Nanobody design against a Pseudomonas pyridoxamine 5'-phosphate oxidase family protein

A tryptophan on a helix is the landmark of this site on the target, a pyridoxamine 5'-phosphate oxidase family protein from Pseudomonas. The structures here are models, and every effect on binding is a prediction drawn from them, not a measurement.

Target: MIEITADMEVIIKQAILSSVVTFNENGTPNVSLKASLTVVSGGLYFIDIASPQTILNLRLNPAVEINVIDITQRRGYRFKGRALILLSNEDEFLVIANWVRAANGPEHPVHHVIKIEATSITPLLSPARVYGQSSSKSK

Starting nanobody: QVQLQESGGGLVQAGGSLRLSCAVSGIEVKYLAMYWYRQAPGKQRELVAIIYVFGRTEYADSAKGRFTISRDNTKNTVYLQMDNLKPEDTAVYYCNAFIFKTDYWGQGTQVTVSS

Predicted structure:
């Protein structure tokens, strides 16, 4: 429903890390850092290799928040929504698994691929400047 | 190692057609969104066409109705069919993909449209 814009893709590509926030069973926050936030055909995804608490949390409560910031430009986005843990035979899982293997080698593990269905997206901006359009693919 | 290689450029008269090819190695092309860009002398590189991983296509306004992007998974190749070519289409054409945060570019192929 909510569209991932070209500017959002630029920020996601240029950010080194994103923070993924989930709820523990007892209601406290859990934060993990992910280098794998990516966009595929307008969908937002990240990969989990070694964050078992994040996966446990999402199975009990799919609510998720993701912050991504380009430190150089001092701007970014907050994505709020629901997580879907993809089955390994789903097309999006297969695409991302092959991306991991092409980038990191054929034996690199891919444990879980998580799709984010964003329900709200908020810019994270310096109050003194509204930065202009980004040029996706211009690098 | 992912690599892209363009071919199929050349000299063509206005109104003519060319088909560009982008051969992909290191990954099956069905797992990539593939992009065609072009750069005319003295101008910035501009997007021409996209084919997304699951087959949806998009075109720049200058290309709509004249250009068609397609993919052949058997040959691991992406094509740009260019019809009704105009002198303004003269440029070096590049194919591009990215995986996560890394861009992959081909070397480019020259298209020259004479009036």
């Amino acid at each position: 429903m909510i569209e991932i814009t070209a500017d959002m893709e630029v920020i996601i590509k240029q950010a080194i890390l994103s923070s993924v926030v989930t709820f523990n069973e007892n209601g406290t926050p859990n934060v993990s850092l992910k280098a794998s936030l990516t966009v595929v055909s307008g969908g937002l995804y990240f990969i989990d290799i070694a964050s078992p608490q994040t996966i446990l949390n999402l199975r009990l409560n799919p609510a998720v928040e993701i912050n991504v910031i380009d430190i150089t430009q001092r701007r970014g986005y907050r994505f709020k929504g629901r997580a879907l843990i993809l089955l390994s035979n789903e097309d999006e899982f297969l695409v991302i698994a092959n991306w991991v293997r092409a980038a990191n080698g054929p034996e690199h593990p891919v444990h879980h691929v998580i799709k984010i269905e964003a329900t709200s997206i908020t810019p994270l901006l310096s109050p003194a400047r509204v930065y202009g359009q980004s040029s996706s693919k211009s690098k | 190692q992912v690599q892209l290689q363009e071919s199929g450029g050349g000299l063509v008269q206005a109104g003519g057609s060319l088909r560009l090819s982008c051969a992909v190695s290191g990954i099956e092309v069905k797992y990539l969104a593939m992009y065609w860009y072009r750069q005319a002398p003295g101008k910035q590189r501009e997007l021409v066409a996209i084919i997304y991983v699951f087959g949806r296509t998009e075109y720049a306004d200058s290309a709509k109705g004249r250009f068609t992007i397609s993919r052949d998974n058997t040959k691991n190749t992406v094509y740009l069919q260019m019809d009704n070519l105009k002198p303004e289409d003269t440029a070096v054409y590049y194919c591009n993909a990215f995986i996560f945060k890394t861009d992959y570019w081909g070397q480019g192929t020259q298209v020259t449209v004479s009036s």

Numbering runs sequentially along each chain, without an antibody scheme. The tryptophan is target W99, and the site also takes in a lysine, target K13, on another helix. Each design makes one substitution in the incumbent, the best binder so far.

Design 1. Binder I99, in CDR3, packs against target W99. Could I99V give a tighter predicted hold? Result: No, a far looser one. The model finds no reliable pose. Valine is only one carbon smaller, which suggests that the fit against the tryptophan is exacting.

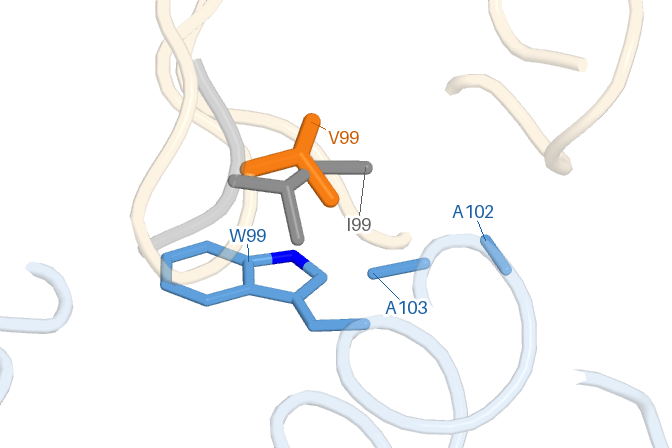
I99V near target W99, A102 and A103, with the old side chain in gray, the new one in orange and target residues in blue. Throughout, dashed lines are the polar contacts of just the one model drawn; the discussion ignores those that don't recur across predictions.

Design 2. I99F puts an aromatic ring in place of the same isoleucine beside target W99. Is this a favourable change? Result: No, it is predicted to be strongly unfavourable. The binder's placement is again uncertain. With smaller and larger side chains both losing, shape probably matters more than hydrophobicity alone.

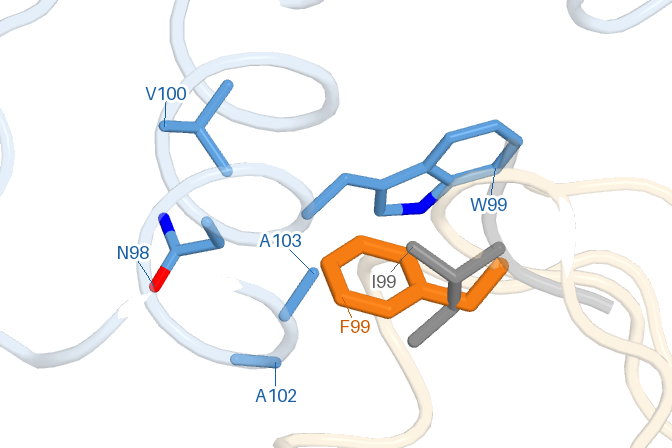
I99F, laid onto the earlier design's pose, with target N98, W99, V100, A102 and A103.

Design 3. Binder F98, in CDR3, only grazes target W99. Relative to the incumbent, is F98L a tighter or a looser binder? Result: Tighter, by prediction, and it becomes the incumbent. Leucine packs against target K13. Shedding a bulky ring that offers the interface little may let the loop settle better.

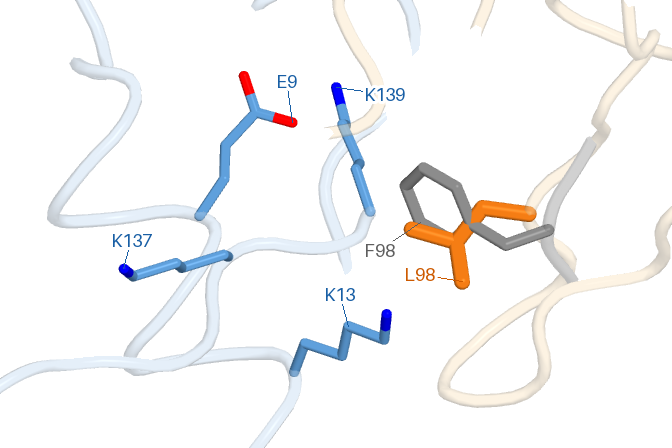
F98L with target E9, K13, K137 and K139.

Design 4. Binder D103, in CDR3, forms a salt bridge with target K13. Is there any binding benefit from D103E? Result: None; the prediction makes it a serious liability. No dependable pose emerges. Glutamate keeps the charge, so its extra length is the likely problem.

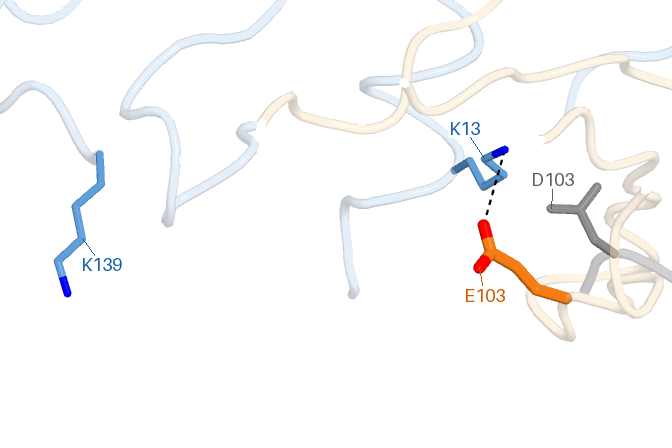
D103E with target K13 and K139.

Design 5. Binder M34, in CDR1, has no lasting contact with the target. Is M34I harmful or helpful to the modelled complex? Result: Helpful, and it joins F98L in the incumbent. Isoleucine has no lasting contact either, so the interface does not explain the gain. A stiffer, branched side chain may steady the nanobody itself.

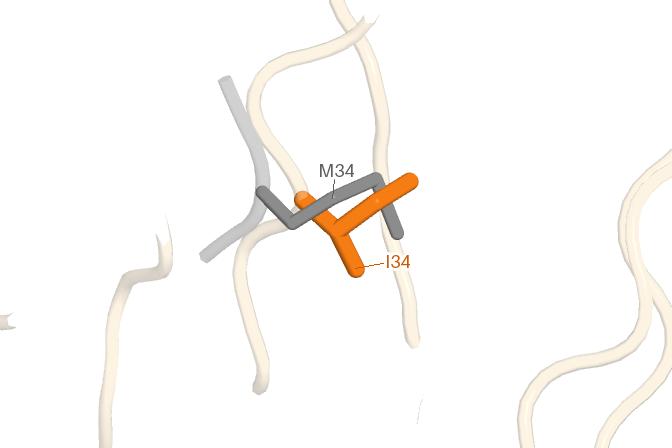
M34I, with no target residue close enough to be drawn.

Design 6. Binder I27, in CDR1, rests against target N98 and A102. Could I27Y tighten the hold? Result: No, the predicted hold is much looser. The model cannot place the binder with confidence. Tyrosine may be too bulky to lie against this part of the helix.

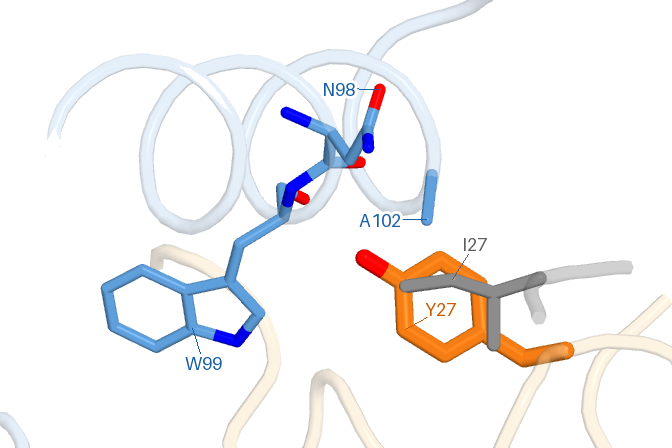
I27Y with target N98, W99 and A102.

Design 7. Binder F100, in CDR3, packs between target T38 and I47, on strands, and helical W99 and V100. Would F100Y be favourable for binding? Result: No, it is computed to be highly unfavourable. Tyrosine keeps T38, W99 and V100 but trades I47 for S36. Its hydroxyl probably suits this largely nonpolar pocket poorly.

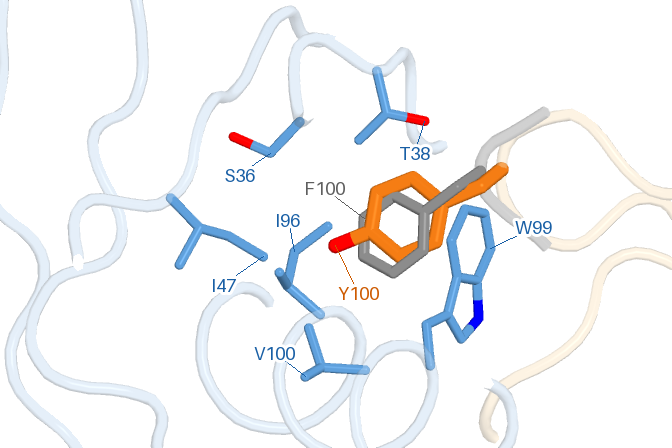
F100Y with target S36, T38, I47, I96, W99 and V100.

Design 8. F100Q replaces the same ring, amid target T38, I47, W99 and V100, with a flexible amide. Is the variant tighter or looser than the incumbent? Result: Far looser in the model. Glutamine keeps only W99. Binder I27 shifts from target N98 to W99, and binder K101 gains a hydrogen bond to the backbone of target A35. These changes apparently cannot offset the lost packing.

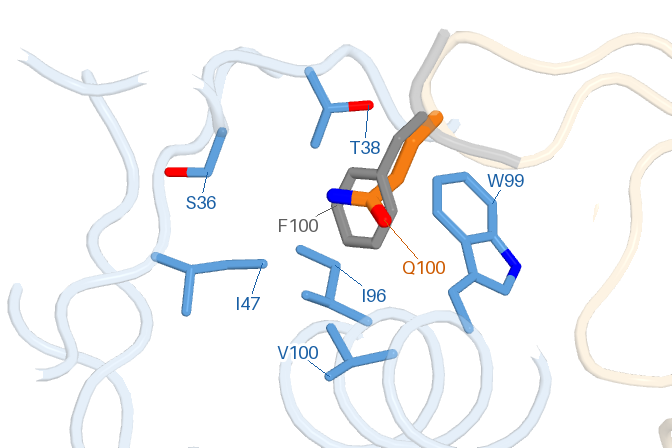
F100Q with target S36, T38, I47, I96, W99 and V100.

Design 9. D103G removes the binder side chain that pairs with target K13. Does it bring any benefit? Result: None; it is a predicted liability. Glycine makes no stable contact, and binder K101 loses its hydrogen bond to the backbone of target I12. Aspartate may therefore also help position the loop. Glutamate costs more than glycine, suggesting that a misplaced charge is worse here than none.

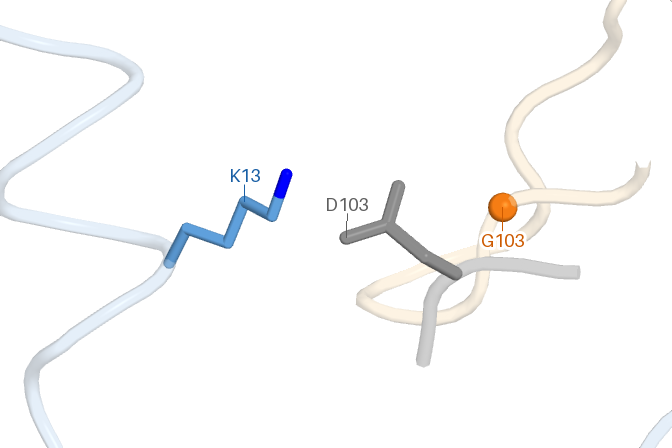
D103G with target K13.

Design 10. Binder K101, in CDR3, hydrogen-bonds to the backbone of target I12 and A15 and packs against K13. Is K101V harmful or helpful? Result: Harmful to predicted binding. Valine still packs against K13, but the hydrogen bonds vanish. Lysine's long reach and terminal amine are probably what this stretch of backbone needs.

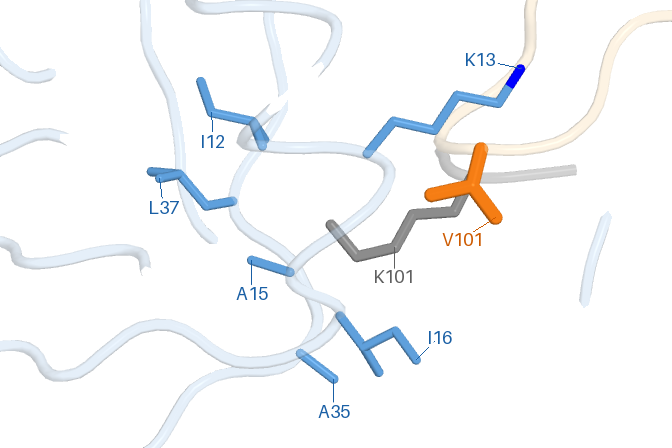
K101V with target I12, K13, A15, I16, A35 and L37.

Design 11. F100T puts a small, polar side chain where the binder's ring meets target T38, I47, W99 and V100. Could it give a tighter hold? Result: No, the modelled hold is far looser. Threonine touches only W99, and binder I27 again moves from target N98 to W99. The pocket is presumably left underfilled.

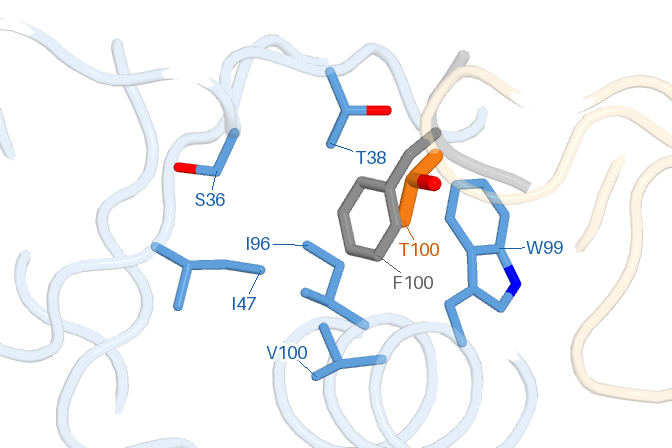
F100T with target S36, T38, I47, I96, W99 and V100.

Design 12. K101P replaces the binder lysine that lies against target K13 and bonds to the backbone of I12 and A15. Is the substitution favourable? Result: No, it is predicted to be very unfavourable. No convincing pose is found. Like valine, proline lacks the amine, and its rigid ring may also distort CDR3.

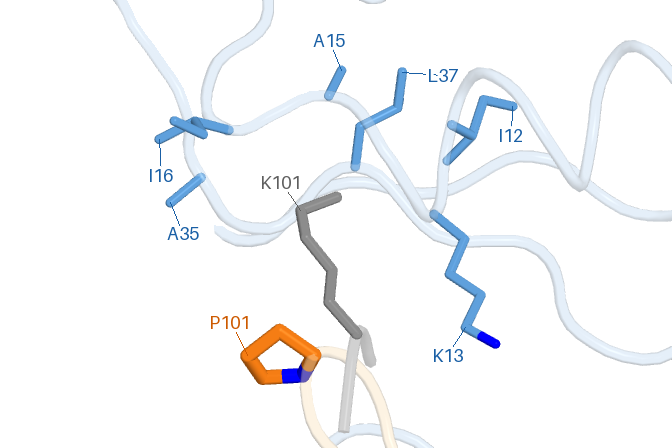
K101P, laid onto the earlier design's pose, with target I12, K13, A15, I16, A35 and L37.

Design 13. Binder L98 packs against target K13. Does L98N bind more tightly or more loosely than the incumbent? Result: Neither; predicted affinity is about the same, and leucine stays. Asparagine only brushes target K13 and W99. This suggests that the earlier gain owes more to losing phenylalanine's bulk than to packing against K13.

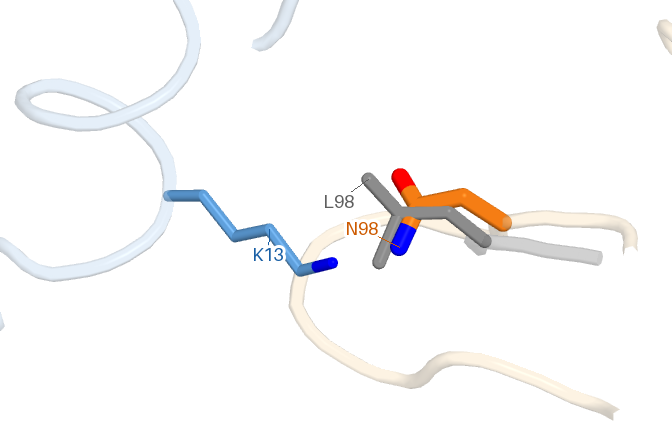
L98N with target K13.

Design 14. I99A trims the binder isoleucine against target W99 to a methyl group. Is any benefit expected? Result: None; it is a major predicted liability. Alanine still touches W99, while binder I27 gains contact with W99 and binder F100 with target S36. More contacts need not mean a better fit: as valine and phenylalanine also suggest, isoleucine's particular shape seems to count.

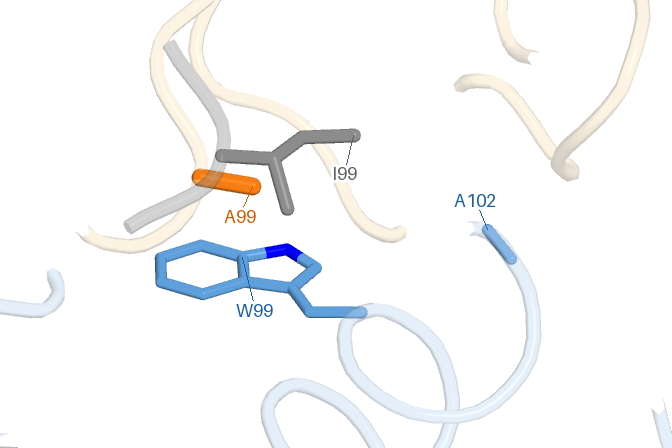
I99A with target W99 and A102.

Design 15. F100L offers an aliphatic side chain in place of the binder ring that contacts target T38, I47, W99 and V100. Is it harmful or helpful? Result: Harmful in the model, though less so than tyrosine, glutamine or threonine. Leucine keeps W99 and V100 but loses T38 and I47. Binder K101 gains a hydrogen bond to the backbone of target A35, and binder I27 loses target N98. Leucine probably has the nonpolar character the pocket prefers without the reach to span it.

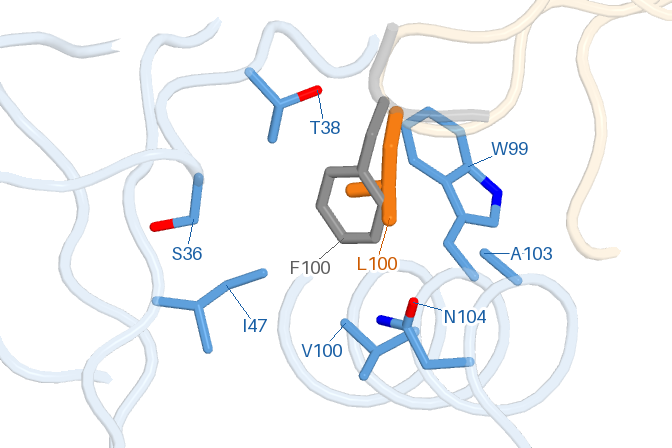
F100L with target S36, T38, I47, W99, V100, A103 and N104.

The best design overall carries F98L and M34I. It is predicted to bind far better than the starting nanobody, with moderate confidence in the modelled interface.

Final nanobody: QVQLQESGGGLVQAGGSLRLSCAVSGIEVKYLAIYWYRQAPGKQRELVAIIYVFGRTEYADSAKGRFTISRDNTKNTVYLQMDNLKPEDTAVYYCNALIFKTDYWGQGTQVTVSS

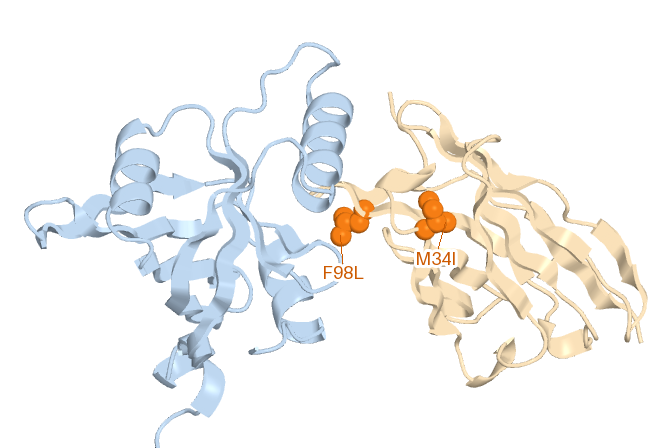
The final complex, with the target in pale blue, the binder in pale orange and the side chains that differ from the start as orange spheres.

The predictions favor a binder whose CDR3 fits closely around target W99 and K13. On the tryptophan side, they favor isoleucine at binder position 99 and phenylalanine at 100, reaching across to target T38 and I47. On the lysine side, they favor binder K101 for hydrogen bonds to the target backbone and the short acid D103 for the salt bridge. Binder I27 is preferred to tyrosine against target N98 and A102. Binder Y31, V53 and F54 add packing around target V95, and Y31 makes a backbone hydrogen bond to W99, but these positions are untested.

The room for improvement appears beside or behind the main contacts, with a medium-sized side chain at binder 98 and isoleucine at 34. The models argue against resizing binder 99, putting polar or smaller groups at 100, removing the amine at 101, lengthening or deleting the acid at 103, and placing a bulky ring at 27 or 98.